The target is a DUF2795 domain-containing protein.

Target sequence: MTREVKLNELTALLETATYPLSVETARAEFDDVRLVYADGSEPLATLLTRVNDEQFSSPDEAQSSIYSTIPVEGVGEPGQSEGEG

Starting minibinder sequence: SEEKKELLQSLLKLIFSILEAADEVKDKEIKKELSELVKKTLELFQKVFPENIKDYKEEIKKYENYVKEFEELMKKAQ

A model of the two together, with the target as the first chain:
Amino acid sequence: MTREVKLNELTALLETATYPLSVETARAEFDDVRLVYADGSEPLATLLTRVNDEQFSSPDEAQSSIYSTIPVEGVGEPGQSEGEG
Amino acid sequence: SEEKKELLQSLLKLIFSILEAADEVKDKEIKKELSELVKKTLELFQKVFPENIKDYKEEIKKYENYVKEFEELMKKAQ
């Protein structure tokens, strides 16, 4: 079953893993997780293909890397339907 | 660097605070302004994250301005 995790809940999720955590292992351990944005969601495993790291030394490092790749449009207020262009 | 690391952590904390406030604030216009501010804050985070530069003076000033904007919005929301 898919677990839906909001962006502000990601820290608690990442703390459940053992570090150092390889990105390959993270993709496998969290393959049932969807990150939920304000206007969408994506599998965390898909997002993890975009990080430049091969492993994370800590939950803080993993969180920073993940936030570096999330779509900016997704952090807005839920329910916004107007685009910028 | 330690300056970069501190700035990144400060930006993440600000992002979390704005997201929490956006969930709690009832005024639709203020919610929209908080949404715009969190996008700007994340954009700054994503700019800083890959950079290895001598100092982050301009980026720190932007962060401080975003904190001020957040504080002003929360005062309006009262």

All structures and binding effects here are computed estimates that only experiments could confirm.

Problem: Is my colleague right that the binder mutant K39→R + Q46→Y is predicted to bind more poorly than its parent sequence, the starting design?

Solution: Yes, far more poorly. In the parent's helix 2, K39 lies against target V72, E73, V75 and G76, while Q46 hydrogen-bonds to the backbone of target Y67 and I70. The mutant has no reliable pose. Tyrosine may be unable to reproduce glutamine's hydrogen bonds, but either replacement could be responsible.

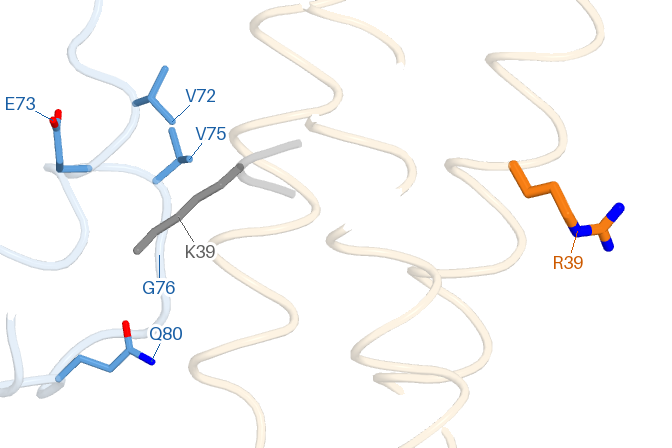
K39→R overlaid on the parent's pose near target V72, E73, V75 and G76, with the old side chain gray, the new one orange and target residues blue. Each close-up shows one of several predicted models, with close polar atoms joined by dashes; only those that persist from model to model count as bonds in the text.

Problem: In the model, does V38→A + Q46→K tighten or loosen the complex?

Solution: It loosens it greatly, leaving no dependable pose. Alanine shortens a helix 2 side chain that rests on target V75, and lysine, unlike glutamine, cannot accept a hydrogen bond. Either loss could matter.

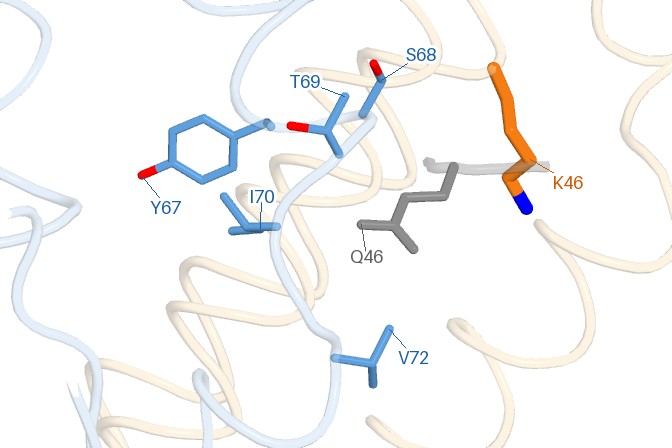
Q46→K overlaid on the parent's pose near target Y67, S68 and I70.

Problem: Which better describes F16→I + E43→I, a stronger predicted binder than the parent sequence or a weaker one?

Solution: A much weaker one. In the parent, F16 of helix 1 meets target Y67, and E43 of helix 2 meets target V72. The mutant cannot be placed reliably, so the cause is unclear, and the starting design remains the parent.

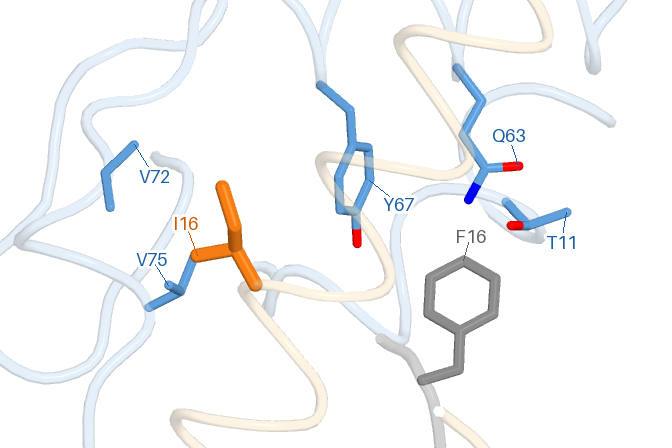
F16→I overlaid on the parent's pose near target T11, Q63 and Y67.

Problem: Would A22→I + E43→I be a gain or a loss for predicted binding?

Solution: A gain, and this mutant becomes the parent sequence. In helix 1, A22 has no steady contact, whereas the larger I22 reaches target loop residues G76 and E77. Binder I43 keeps the contact with target V72, now with a matching nonpolar side chain, and binder F16 picks up target Q63. Both replacements may contribute.

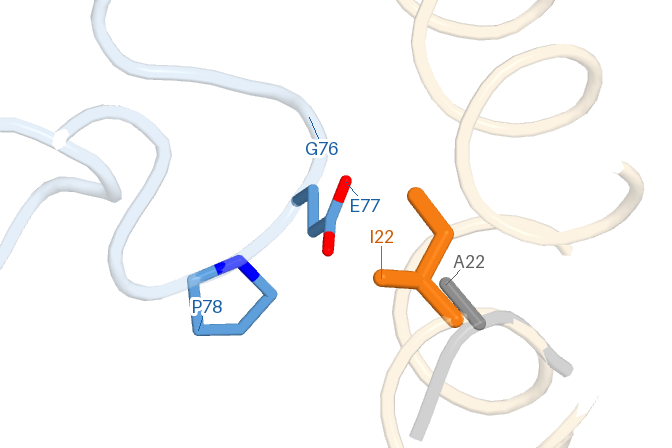
A22→I beside target G76, E77 and P78.

Problem: Up, down or flat: how does I22→G + V38→I affect computed binding?

Solution: Sharply down, with no trustworthy pose. Glycine removes the side chain that meets target G76 and E77 and tends to destabilize helices, while I38 might crowd target V75.

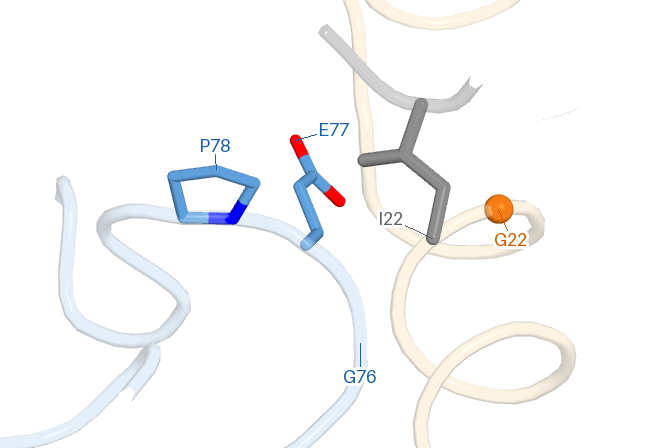
I22→G overlaid on the parent's pose near target G76, E77 and P78.

Problem: Can you tell me whether predicted binding gets worse or better with K31→R + I43→L?

Solution: Most likely neither, so the parent stays. In helix 2, R31 adds a salt bridge to the existing contact with target E77, without evident benefit. Leucine at binder position 43 covers target V72 as isoleucine does.

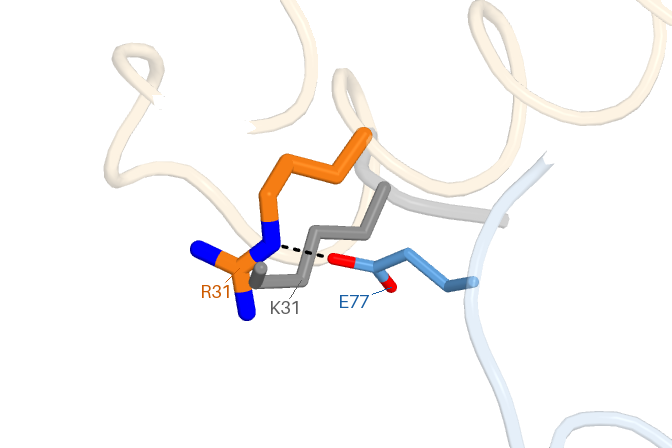
K31→R beside target E77.

Problem: Is it true, as my colleague thinks, that L42→H + I60→F binds more poorly than the parent sequence in the model?

Solution: Yes, your colleague is right. Binder L42, in helix 2, nestles among target I70, V72 and V75. Histidine keeps these neighbors and hydrogen-bonds to the I70 backbone, but binder Q46 trades its backbone bond with target Y67 for one with S68. A polar ring probably suits this greasy patch less well, although an indirect effect of F60, off the interface in helix 3, is possible.

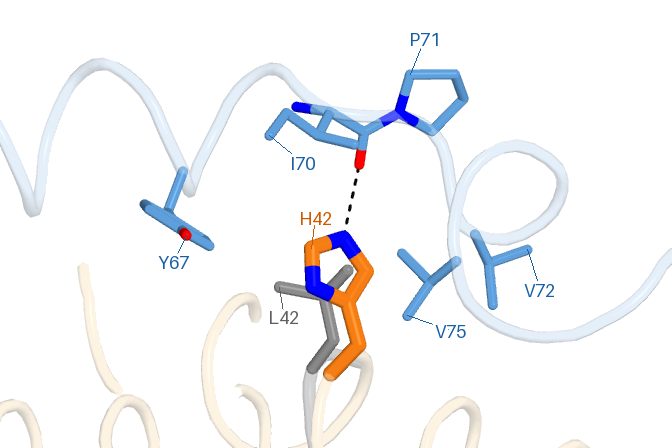
L42→H among target Y67, I70, V72 and V75.

Problem: Does I22→T + D23→E tighten or loosen the modelled complex?

Solution: Neither, and the parent is kept. T22 only grazes target E77, and its helix 1 neighbor E23 brushes target K6 and N8. Isoleucine's fuller loop contact appears dispensable in this pairing.

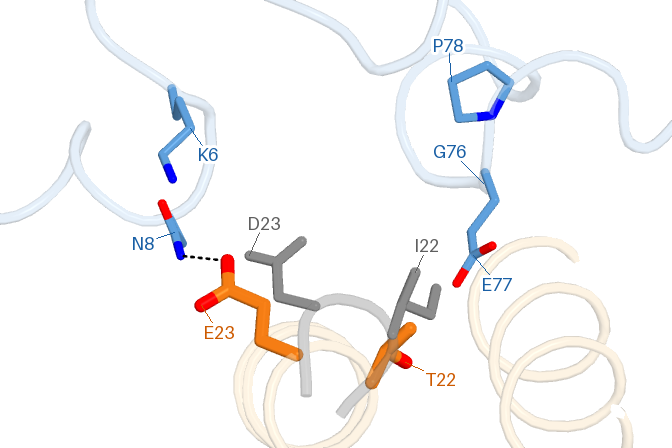
I22→T + D23→E near target K6, N8, G76 and E77.

Problem: Is Q9→L + I22→R expected to be a stronger binder than the parent sequence, or a weaker one?

Solution: A far weaker one, without a credible pose. Binder Q9, in helix 1, only skims target D60, while I22 sits against target G76 and E77. Arginine may be too long there despite its complementary charge, but its effect is not isolated.

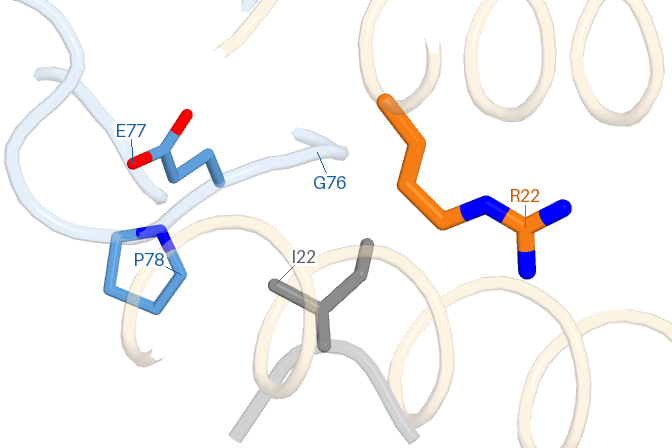
I22→R overlaid on the parent's pose near target G76, E77 and P78.

Problem: Would Q9→H be a gain or a loss for computed binding?

Solution: Neither one, so it is not kept. Histidine, like glutamine, makes only glancing contact with target D60. Binder I22 loses contact with target E77 at no apparent cost.

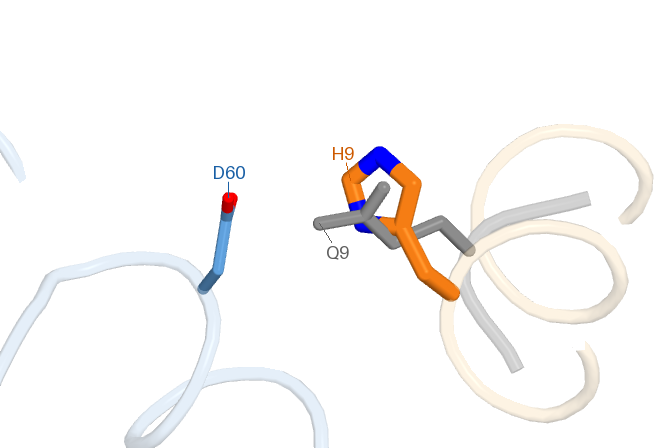
Q9→H beside target D60.

Problem: Up, down or flat: where does F49→L send predicted binding?

Solution: Far down. The ring of F49, in helix 2, spreads over target S64, S65 and S68, and with leucine no convincing pose remains. These small serines probably form a shallow surface that a broad, flat ring covers best.

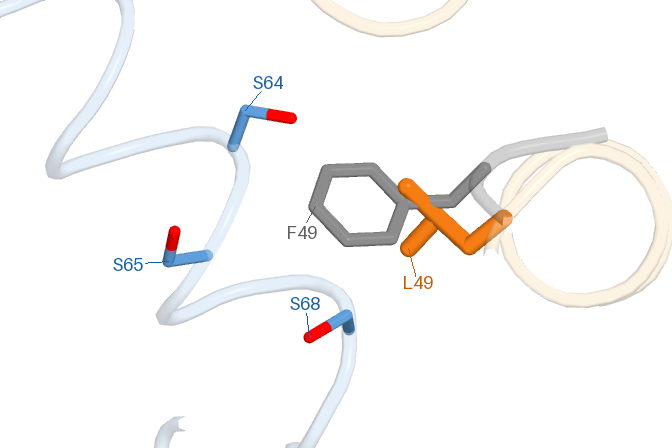
F49→L near target S64, S65 and S68.

Problem: Can you tell me, please, whether modelled binding gets worse or better with K28→R?

Solution: Most likely neither, and the parent stands. K28 of helix 2 scarcely reaches target E82, and arginine finds no lasting partner, which suggests a peripheral position.

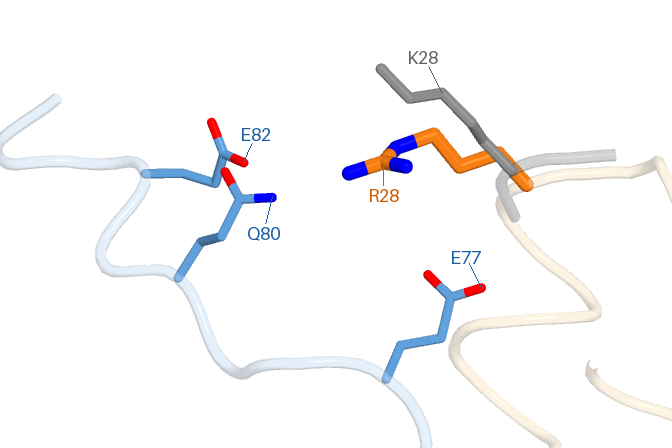
K28→R near target E77, Q80 and E82.

Problem: My colleague thinks F16→I binds more poorly than the parent sequence. Does the prediction agree?

Solution: No, it is predicted to bind more strongly and becomes the parent sequence. F16 leans on target Q63 and Y67, whereas I16 only brushes these, N8 and T11. Binder D23 gains a salt bridge with target K6, so the smaller side chain may let helix 1 settle more favorably. This mutant differs from the poorly performing F16→I + E43→I only by having I22, showing how much a replacement depends on its background.

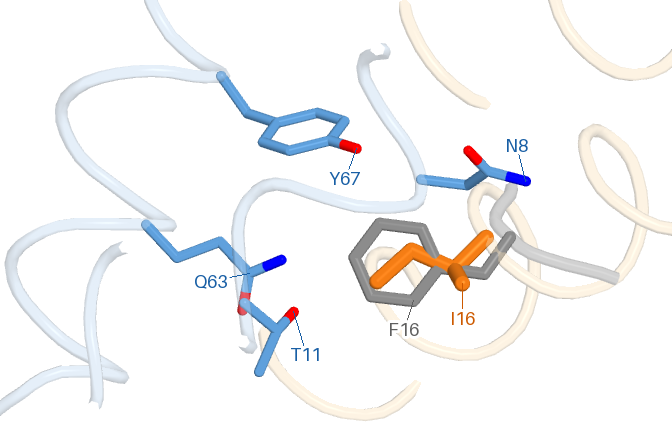
F16→I near target N8, T11, Q63 and Y67.

Problem: In the model, does F45→L + Q46→T tighten or loosen the complex?

Solution: It loosens it severely, and the pose becomes uncertain. The mutant loses the helix 2 ring that lies against target S64, Y67 and S68, and threonine is probably too short to make glutamine's bonds to the target backbone. The two effects cannot be separated.

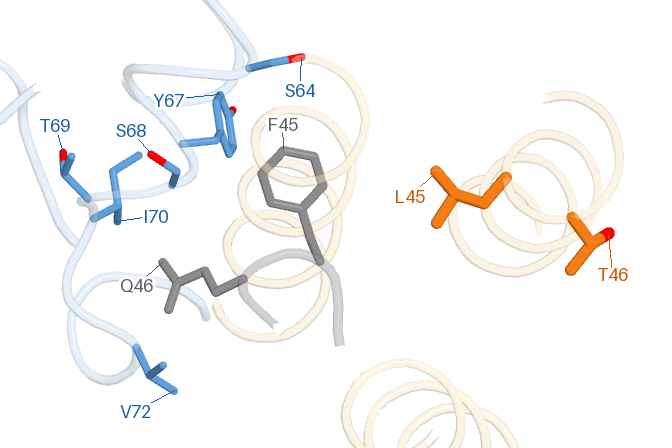
F45→L + Q46→T overlaid on the parent's pose near target S64, Y67, S68 and I70.

Problem: Which better describes L12→M, a stronger predicted binder than the parent sequence or a weaker one?

Solution: A weaker one. L12 of helix 1 fits against target Q63, S64 and Y67. Methionine loses S64, and binder K39 loses a salt bridge with target E73, though binder L19 gains target L7. Branched leucine seems to fill this spot better than flexible methionine.

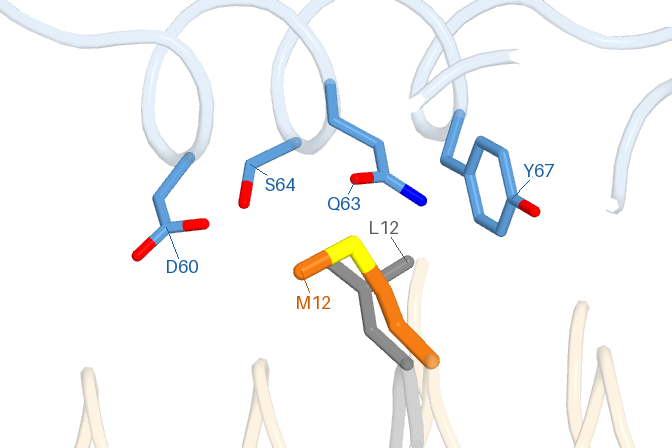
L12→M near target Q63, S64 and Y67.

Problem: Would K32→N + F49→M be a gain or a loss for modelled binding?

Solution: A large loss. The pose shifts, M49 misses target S65, and binder K39 loses its salt bridge with target E73. N32, in helix 2, gives up only a faint contact with target Q80. Given the F49→L result, the missing ring is the likelier cause.

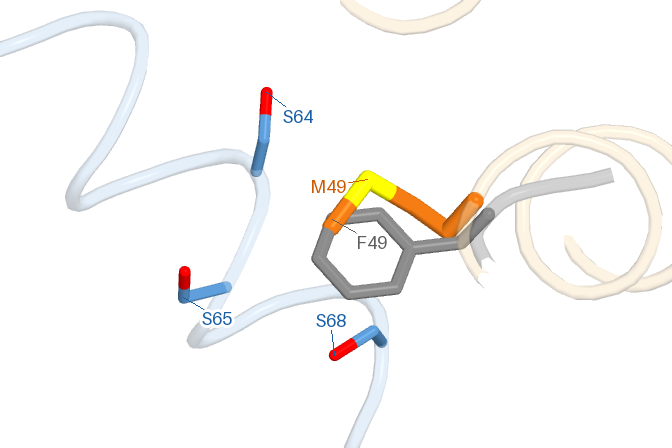
F49→M near target S64, S65 and S68.

Problem: Up, down or flat: how does I22→V + K31→Y affect expected binding?

Solution: Steeply down. Both binder positions contact target E77 in the parent. Valine has less reach and tyrosine adds bulk, but without a reliable pose the contacts cannot explain the drop.

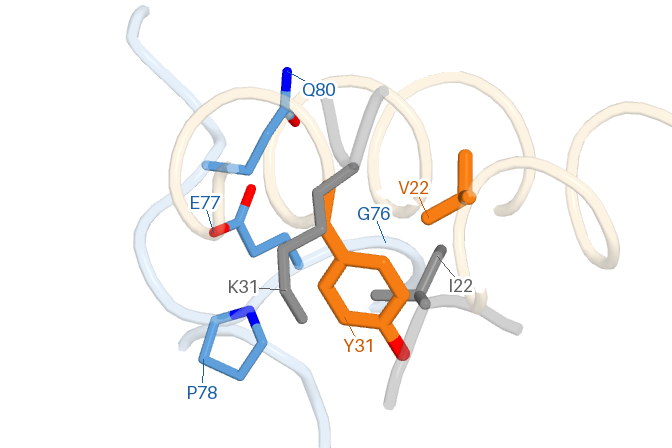
I22→V + K31→Y overlaid on the parent's pose near target G76, E77, P78 and Q80.

Problem: Can you tell me whether predicted binding gets worse or better with E20→D + E36→L?

Solution: Better, most likely, and this becomes the parent sequence. In helix 1, the shorter D20 hydrogen-bonds to target N8, which the parent's E20 simply rests against. In helix 2, L36 makes a new contact with target Q80. Binder K39 swaps packing against target V75 for a bond to its backbone, while binder I22 loses target G76. Either replacement could supply the benefit.

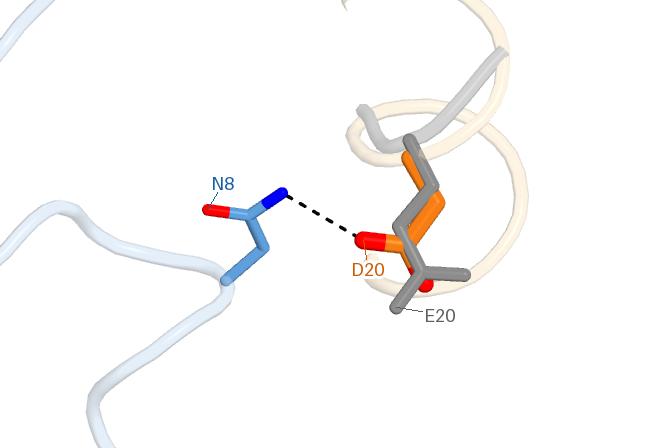
E20→D beside target N8.

Problem: Is my colleague right that I16→K is predicted to bind more poorly than the parent sequence?

Solution: Yes, far more poorly, so it is dropped. Lysine hydrogen-bonds to target T11, and binder L12, L19 and K39 gain contacts, none of which explains the decline. Partly burying a charge near target Y67 may cost more than these repay.

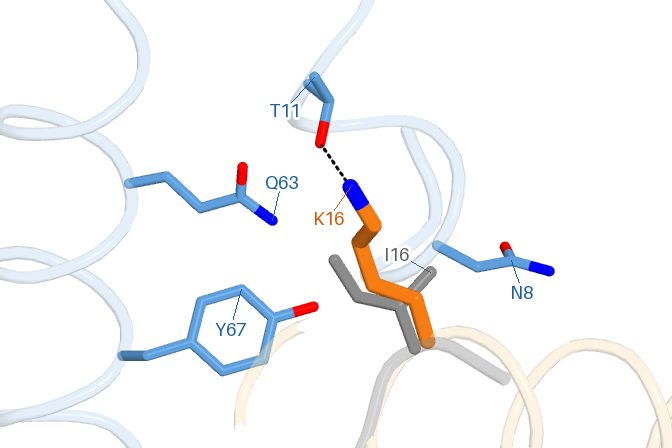
I16→K near target N8, T11, Q63 and Y67.

The best design overall carries F16→I + E20→D + A22→I + E36→L + E43→I and is predicted to bind far better than the start.

Its sequence is: SEEKKELLQSLLKLIISILDAIDEVKDKEIKKELSLLVKKTLILFQKVFPENIKDYKEEIKKYENYVKEFEELMKKAQ

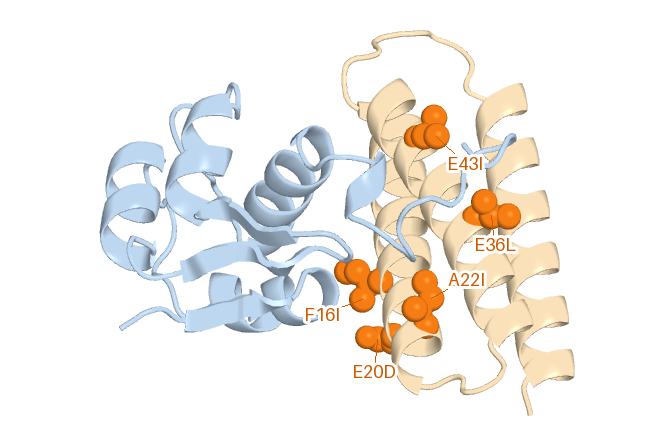
The whole final complex, with the target pale blue, the binder pale orange and side chains that differ from the start as orange spheres.

The predictions favor a binder whose helix 2 carries most of the interface. Aromatic F45 and F49 cover the target helix from S64 to S68, and the amide of Q46 bonds to the target backbone at Y67 and I70. Nonpolar V38, L42 and I43 meet the target patch of I70, V72 and V75, while binder S35, L36 and K39 hold the adjoining loop.

On helix 1, they favor leucine at 12 and isoleucine at 16, the latter together with isoleucine at 22. Aspartates at 20 and 23 provide polar partners for target N8 and K6. They disfavor losing the ring at binder position 49, lysine at 16 and methionine at 12. With less certainty, because the evidence comes from paired replacements, they also disfavor replacing Q46 or putting histidine at 42. An added hydrogen bond or salt bridge does not by itself ensure better predicted binding.